Side-chain substitutions in a minibinder against an antibiotic biosynthesis monooxygenase family protein

The starting design was a helical minibinder of 93 residues, modelled with its second, third and fourth helices against an antibiotic biosynthesis monooxygenase family protein from Pseudomonadota.

Target sequence: MNRLIKYTFSAIVAASAFAASQSASAAIDIKAGPTGEVALVVNFDVKKGAEADFESVFRRSVTCSRKEPGNITFNVVKVIGAERSYVLYEVWRSKDALSSHFERPYTKALFSMFERNLTRPLTEGAGGLHFVTDLAPSPRTVPATTDPSDLAECR

Starting design: MTEEEFERRADELIRRLADSTGMSYEELDRRFRRHYAGFKRYLRRNGKEFEEVSKSDVWFVLFFALMMIVFSYSDRLSDSAYRELRELIRRAR

Predicted starting complex, target first:
Amino acid sequence: MNRLIKYTFSAIVAASAFAASQSASAAIDIKAGPTGEVALVVNFDVKKGAEADFESVFRRSVTCSRKEPGNITFNVVKVIGAERSYVLYEVWRSKDALSSHFERPYTKALFSMFERNLTRPLTEGAGGLHFVTDLAPSPRTVPATTDPSDLAECR
Amino acid sequence: MTEEEFERRADELIRRLADSTGMSYEELDRRFRRHYAGFKRYLRRNGKEFEEVSKSDVWFVLFFALMMIVFSYSDRLSDSAYRELRELIRRAR
Repeated sequence: MNRLIKYTFSAIVAASAFAASQSASAAIDIKAGPTGEVALVVNFDVKKGAEADFESVFRRSVTCSRKEPGNITFNVVKVIGAERSYVLYEVWRSKDALSSHFERPYTKALFSMFERNLTRPLTEGAGGLHFVTDLAPSPRTVPATTDPSDLAECR
Repeated sequence: MTEEEFERRADELIRRLADSTGMSYEELDRRFRRHYAGFKRYLRRNGKEFEEVSKSDVWFVLFFALMMIVFSYSDRLSDSAYRELRELIRRAR
């Protein structure tokens, strides 16, 4: 009793601080929201003449990513009235789901395309990556029971 | 951490990644510096000093930049390099 109470109180205060730093056991510091879901907004400024390649590679990525069991949302949009500006909003069930997504063939192709077709590196904030929280999330659907590796275009 | 300490540790990591994978250090370094310059422009635009950024966030920037670079290589090379990158980041953090 005394030992458990003593550790529980100290551990609660210390664990709050240490739990935040101890999440570093993941290779990458993916920031999840309160439910454990991970949501991202990514902005892209595309080089003149690279739009067709950008859109083609991204359409494959959208098609295949939405078939991942861990994907909730994967939306890429072109900004109306702006030249070569695009926005990605994506939501994943967990940090592991997003980490798994990074290793997919169509995601690797996407990353390779970013290196050649963007006017600015994604690490520069205005076209950068933001972990976000949805203020009023939609109800979640049941995860897919198939996998993108079942489809030749997603291998 | 200081900008100088990060640059030293990032260079050390990039050299180890190059050595273990056979990727060109010069190419990795050149491409990383483009991403790093972008990150520093972001900080200036937002009125942030480098030292105000958490250690975790700085390591994420390094990881994310190198992940994009590594995945621009051939599939076989990028897979082994990505595994090595994950391990190097885990140890350095």

Binder helix 3 laid phenylalanines and methionines across a hydrophobic target patch that included Ile28, Phe102, Phe111, Leu122 and Leu129. Helix 2 formed salt bridges with target Glu115 and Glu124, and helix 4 with target Glu103 and Lys108. All structures and binding outcomes described here were predicted computationally, not measured. Each design was built from and compared with the template, the best design up to that point.

(1) Binder phenylalanine 39 was changed to tryptophan, methionine 68 to glycine and phenylalanine 71 to tyrosine. Phe39 had grazed the target, Met68 had rested on target Phe111, Glu115 and Leu122, and Phe71 on Lys108 and Phe111. The design far outperformed the start in silico and became the template. In a shifted pose, Trp39 met target Pro121 and Tyr71 hydrogen-bonded to the target's Phe102 backbone. Glycine may have allowed the helix to resettle, although no substitution was tested alone.

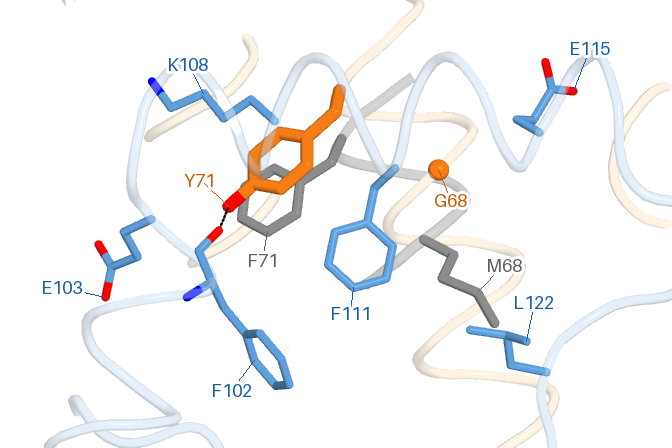
Substitutions to Tyr71 and Gly68 near target Phe102, Lys108 and Phe111, with old side chains gray, new ones orange and target residues blue. These views use one predicted model apiece and draw its polar contacts as dashes; some don't hold up in repeat predictions, and the text doesn't count them.

(2) Phenylalanine 64 was changed to leucine, tyrosine 71 to phenylalanine and aspartate 79 to serine. Phe64 had spanned the hydrophobic patch, Tyr71 had bonded to target Phe102, and Asp79 had paired with target Lys108. The modelled interface deteriorated sharply. Leu64 reached only target Leu122 and Phe71 lacked the backbone bond, both plausible causes, while Ser79 hydrogen-bonded to Lys108.

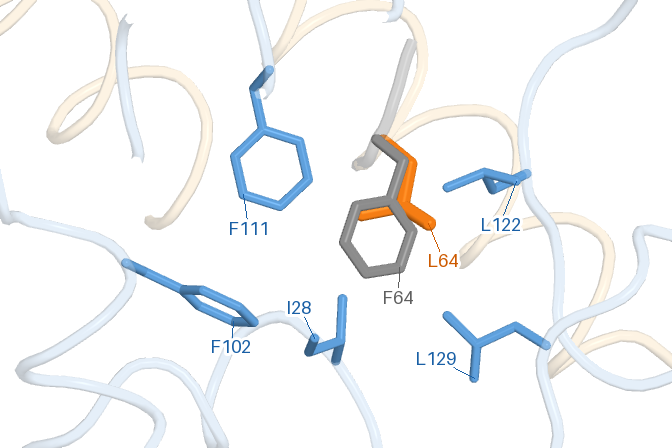
Phenylalanine 64 to leucine, with target Ile28, Phe102, Phe111, Leu122 and Leu129.

(3) The substitutions were phenylalanine 64 to methionine, arginine 86 to glutamate and arginine 90 to tyrosine. Phe64 had covered the patch, Arg86 had lain along target residues 22–24 and paired with Glu103, and Arg90 had touched target Ala26. Together they were predicted to impair binding severely. No reliable pose emerged, but Glu86 may have repelled Glu103.

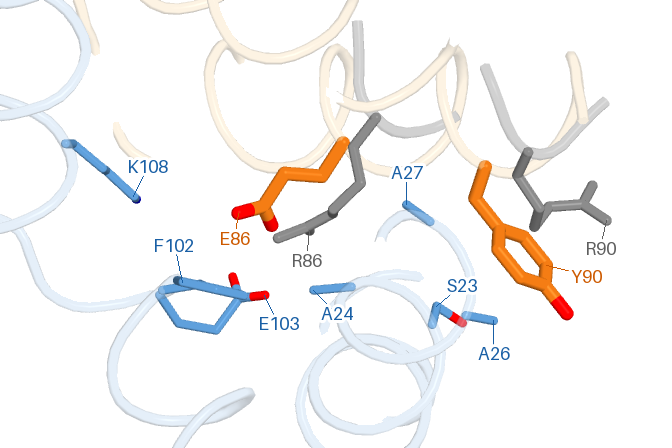
Substitutions to Glu86 and Tyr90, with target Ala26, Ala27 and Glu103.

(4) Tyrosine 42 went to glutamate and serine 78 to arginine. Tyr42 had contacted target Arg120 and bonded to the Ala126 backbone, whereas Ser78 had only brushed target Lys108. This design greatly underperformed in silico. The binder shifted, with Glu42 scarcely reaching the target and Arg78 finding no lasting partner. Losing the ring and placing an acid near target Glu124 may both have hurt.

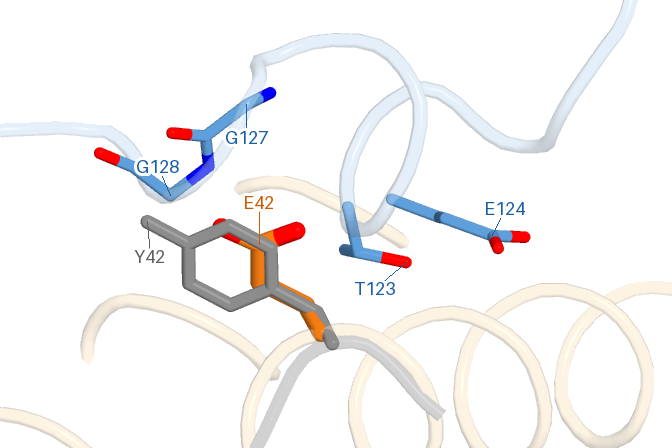
Tyrosine 42 to glutamate, with target Thr123 and Glu124.

(5) Phenylalanine 63, which had rested on target Ala27, Ile28 and Phe102, was changed to alanine, and arginine 86, the partner of target Glu103, to lysine. Predicted binding was strongly impaired. Ala63 hardly reached the surface, and Lys86 kept the salt bridge but lost arginine's packing and its bond to the target's Gln22 backbone. Conserving charge apparently could not offset the combined losses.

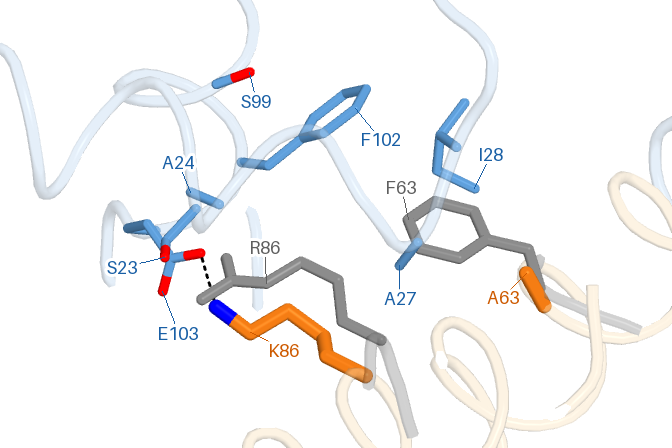
Substitutions to Lys86 and Ala63, with target Ala27, Ile28, Phe102 and Glu103.

(6) This design changed arginine 31 to methionine, glycine 68 to lysine and tyrosine 71 to glutamine. Arg31 had paired with target Glu115, Gly68 had sat near target Phe111, and Tyr71 had engaged Phe102 and Lys108. It underperformed heavily in silico and could not be placed with confidence. Crowding by Lys68 and loss of the tyrosine were possible reasons.

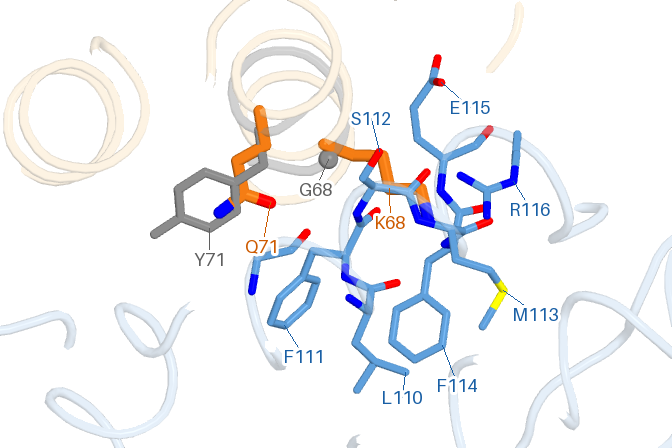
Substitutions to Gln71 and Lys68, with target Lys108, Phe111 and Glu115.

(7) Glycine 38 was changed to serine, aspartate 79 to glutamine and isoleucine 89 to methionine. On the target, these had respectively grazed Thr119 and Arg120, paired with Lys108 and leaned on Ala27. The modelled interface deteriorated markedly. All three replacements made only marginal contact, and binder Arg86 lost target Gln22, suggesting a loosened helix 4.

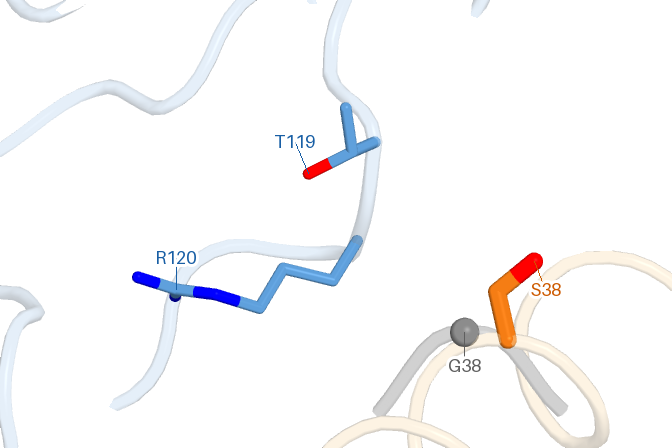
Glycine 38 to serine, with target Thr119 and Arg120.

(8) Three binder residues touching or bordering target Glu115 were altered: arginine 31 to serine, glycine 68 to alanine and isoleucine 69 to glutamine. A large impairment of binding was predicted. Ala68 now pressed against Glu115, Ser31 and Gln69 largely disengaged, and the pose shifted. Even a methyl group at position 68 may have displaced the helix, though the lost contacts could equally have been responsible.

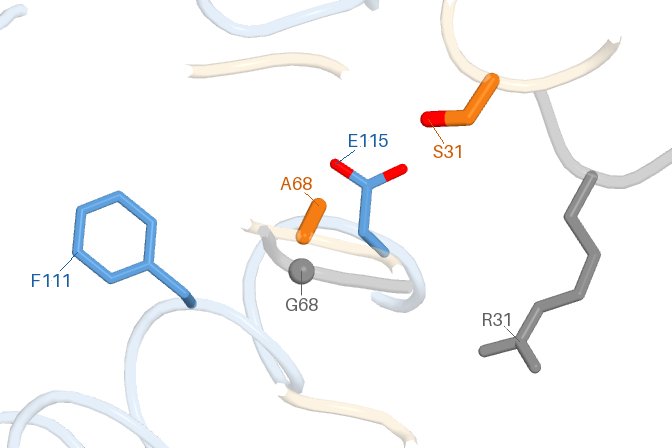
Substitutions to Ala68 and Ser31, with target Phe111 and Glu115.

(9) Tyrosine 42, which had lain on target Arg120 and Ala126, went to tryptophan, and aspartate 79, paired with target Lys108, to glutamate. In silico, the design underperformed by a wide margin. Without a dependable pose, contacts could not explain why these chemically conservative enlargements fared poorly.

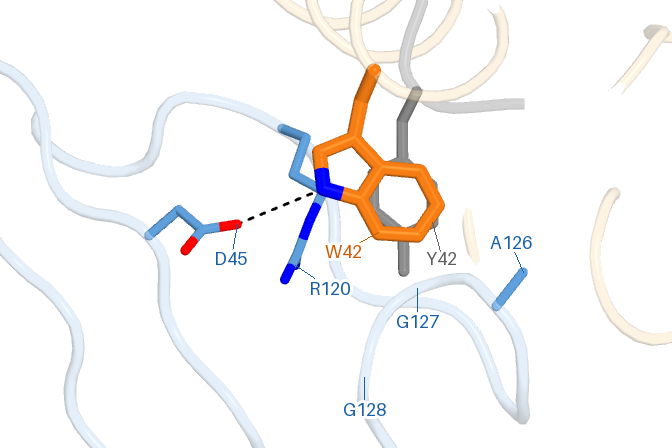
Tyrosine 42 to tryptophan, with target Arg120, Ala126 and Gly127.

(10) Aspartate 79 was changed to serine and arginine 86 to methionine, replacing the salt-bridge partners of target Lys108 and Glu103. The pair was predicted to impair binding greatly, and the binder's position was uncertain. Methionine could supply neither arginine's charge nor its hydrogen-bond donors, a likely contributor.

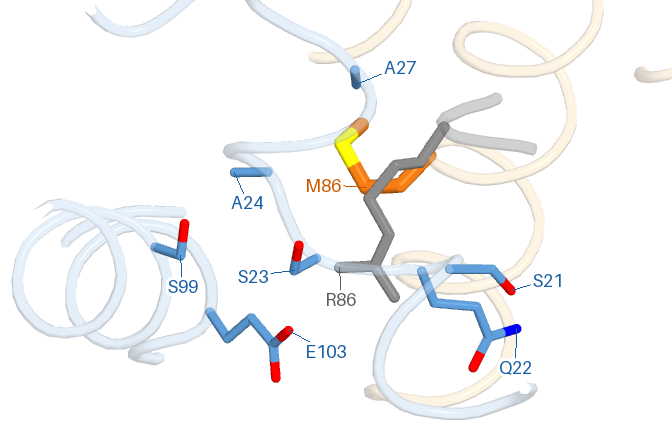
Arginine 86 to methionine, with target Gln22, Ala27 and Glu103.

(11) Phenylalanine 63, seated on target Ala27, Ile28 and Phe102, went to proline, and aspartate 79, paired with target Lys108, to glutamate. The modelled interface deteriorated substantially. Glu79 preserved the salt bridge, but Pro63 held no stable contact and the binder moved. Besides removing aromatic packing, proline probably strained helix 3.

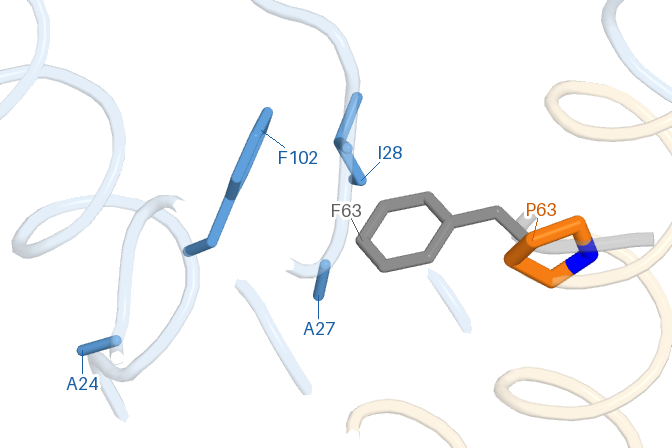
Phenylalanine 63 to proline, with target Ala27, Ile28 and Phe102.

(12) The substitutions were aspartate 57 to threonine, methionine 67 to isoleucine and arginine 93 to alanine. Their target contacts had been Thr123 and Glu124, Phe102 and Phe111, and Ala27 and Ile28, respectively. The design far underperformed the template in silico. In an altered pose, Thr57 bonded to target Asp29, Ile67 retained only Phe111, and Ala93 disengaged. Lost packing may have outweighed any relief of repulsion between Asp57 and Glu124.

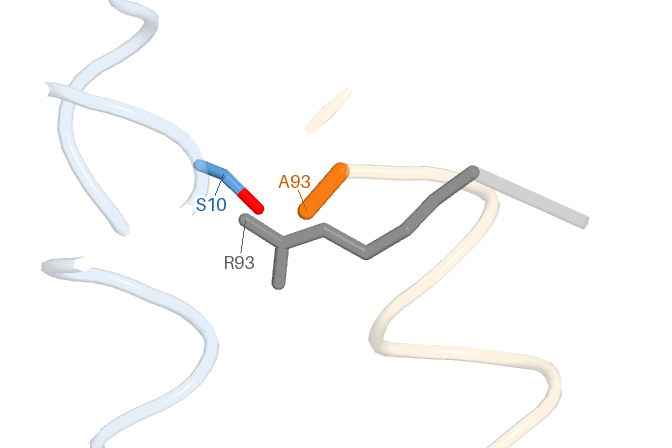
Arginine 93 to alanine, with target Ser10.

(13) Aspartate 79, paired with target Lys108, was changed to serine, and glutamate 87, which had skimmed target Ser21, to tyrosine. The modelled interface improved, and this design became the template. Ser79 hydrogen-bonded to Lys108, Tyr87 lightly touched target Phe18 and Gln22, and binder Arg31 lost its salt bridge. These contacts did not explain the gain, but it suggested that designs 2 and 10, which also carried Ser79, had suffered from their other substitutions.

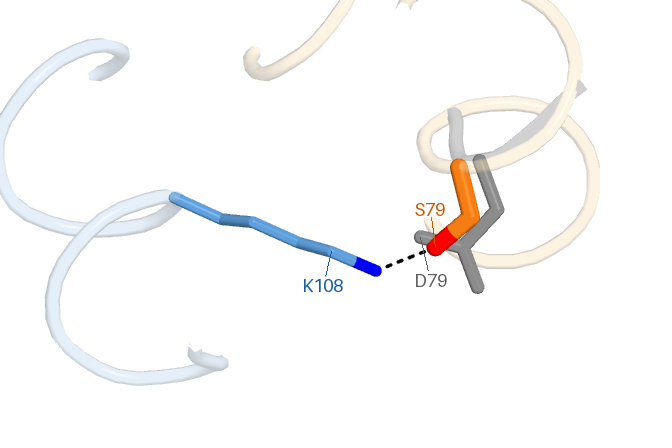
Aspartate 79 to serine, with target Lys108.

(14) Tryptophan 39 went to leucine, phenylalanine 60 to alanine and tyrosine 71 to lysine. Trp39 had covered target Pro121, Phe60 had nestled among target Ile28, Leu129 and residues 122–124, and Tyr71 had engaged Phe102 and Lys108. Binding was predicted to be severely impaired, with no trustworthy pose. Removing three rings probably cost packing, and Lys71 may have repelled target Lys108.

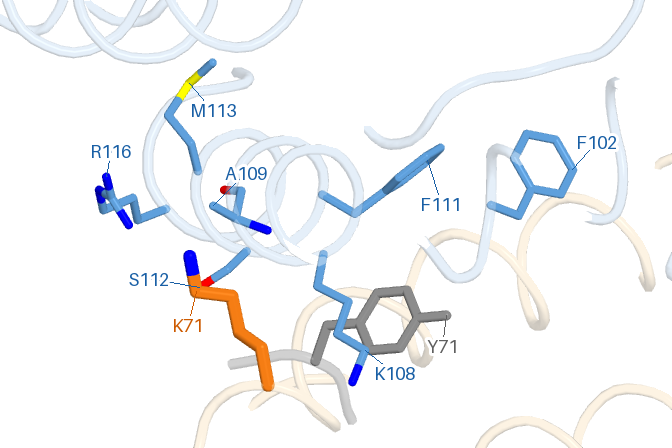
Tyrosine 71 to lysine, with target Phe102, Lys108 and Phe111.

(15) Tyrosine 71, bonded to the target's Phe102 backbone, was changed to phenylalanine, and isoleucine 89, resting on target Ala27, to valine. The design strongly underperformed in silico. Val89 still touched Ala27, and Phe71 lay against target Lys108 and Phe111 without the hydrogen bond. As in design 2, the missing hydroxyl was a likely cause, though it was not isolated.

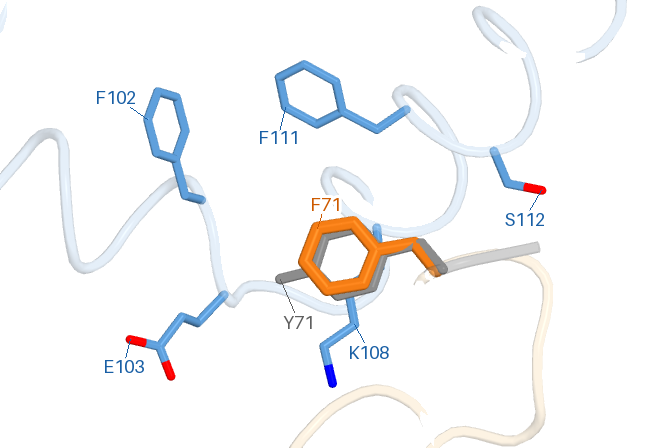
Tyrosine 71 to phenylalanine, with target Phe102, Lys108 and Phe111.

(16) This design changed alanine 65 to methionine, tyrosine 71 to arginine and arginine 86 to histidine. Ala65 had grazed target Pro121, while Tyr71 and Arg86 had bonded to the target backbone at Phe102 and Gln22. The modelled interface deteriorated greatly, leaving no well-defined pose. Replacing both backbone anchors was a plausible explanation.

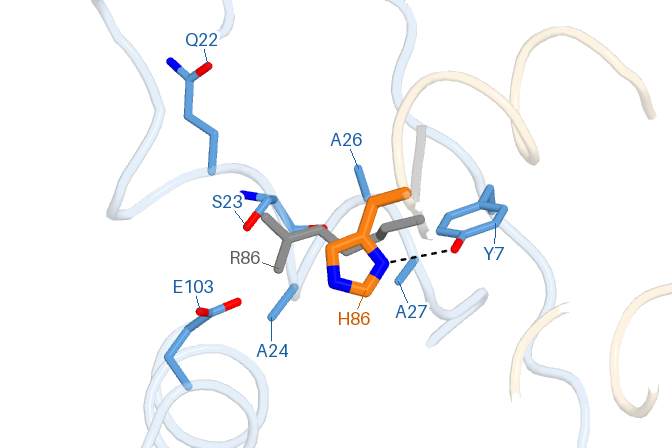
Arginine 86 to histidine, with target Gln22, Ala27 and Glu103.

(17) Methionine 67, which had lain against target Phe102 and Phe111, went to tryptophan, and arginine 93, which had held target Ala27 and Ile28, to tyrosine. These were predicted to impair binding sharply. New contacts could not be assigned reliably, but rigid tryptophan may have been too bulky where flexible methionine had fitted.

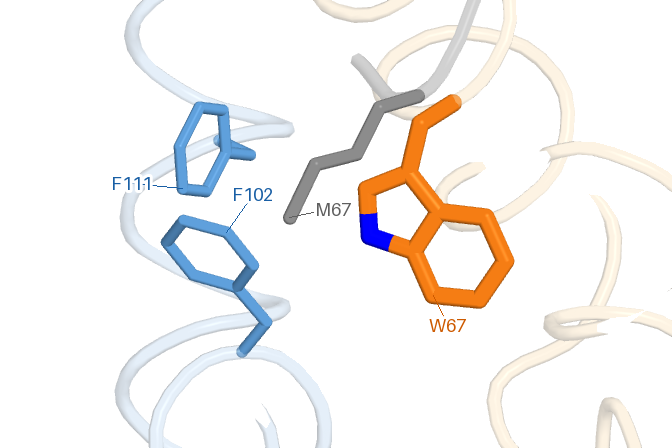
Methionine 67 to tryptophan, with target Phe102 and Phe111.

(18) Arginine 31 was changed to glutamine, arginine 90 to lysine and arginine 93 to tyrosine. Arg31 had only brushed target Glu115, Arg90 had touched target Ala26, and Arg93 had bonded to the Ala27 backbone. The design underperformed heavily in silico and gave no convincing pose. Together with designs 12 and 17, this hinted that Arg93 secured the binder's end.

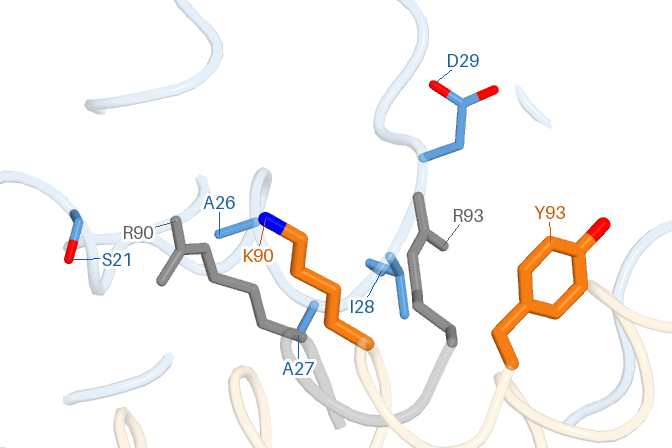
Substitutions to Lys90 and Tyr93, with target Ala26, Ala27 and Ile28.

Design 13 was the best overall and far outperformed the start in silico. It carried Trp39, Gly68, Tyr71, Ser79 and Tyr87.

Final design: MTEEEFERRADELIRRLADSTGMSYEELDRRFRRHYAGWKRYLRRNGKEFEEVSKSDVWFVLFFALMGIVYSYSDRLSSSAYRELRYLIRRAR

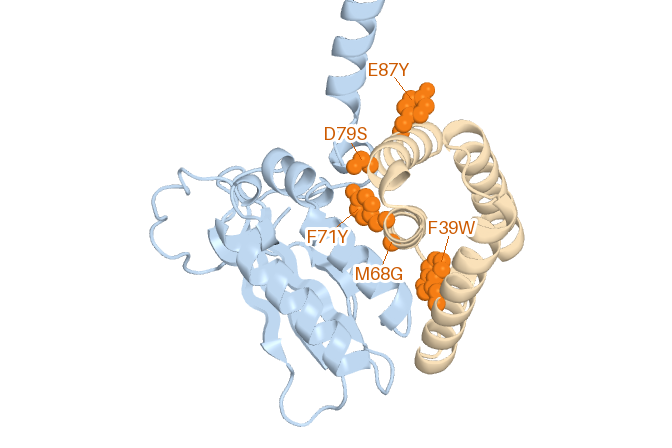
The final complex, with the target pale blue, the binder pale orange and side chains differing from the start as orange spheres.

Because substitutions always came in groups, preferences at single positions remained inferences. On binder helix 3, the predictions favored phenylalanines at 60, 63 and 64 and flexible methionine at 67 over the target's hydrophobic patch, glycine at 68, and tyrosine at 71 to reach the target's Phe102 backbone. On the flanks, they favored Trp39 and Tyr42 against target Pro121 and Arg120, a small polar residue at 79 beside target Lys108, and arginines at 86 and 93, which combined packing with hydrogen bonds to the target backbone. They disfavored designs that shrank the core rings, added bulk at 42, 67 or 68, put proline in helix 3, removed the Tyr71 hydroxyl, or replaced Arg86 opposite target Glu103, even with lysine.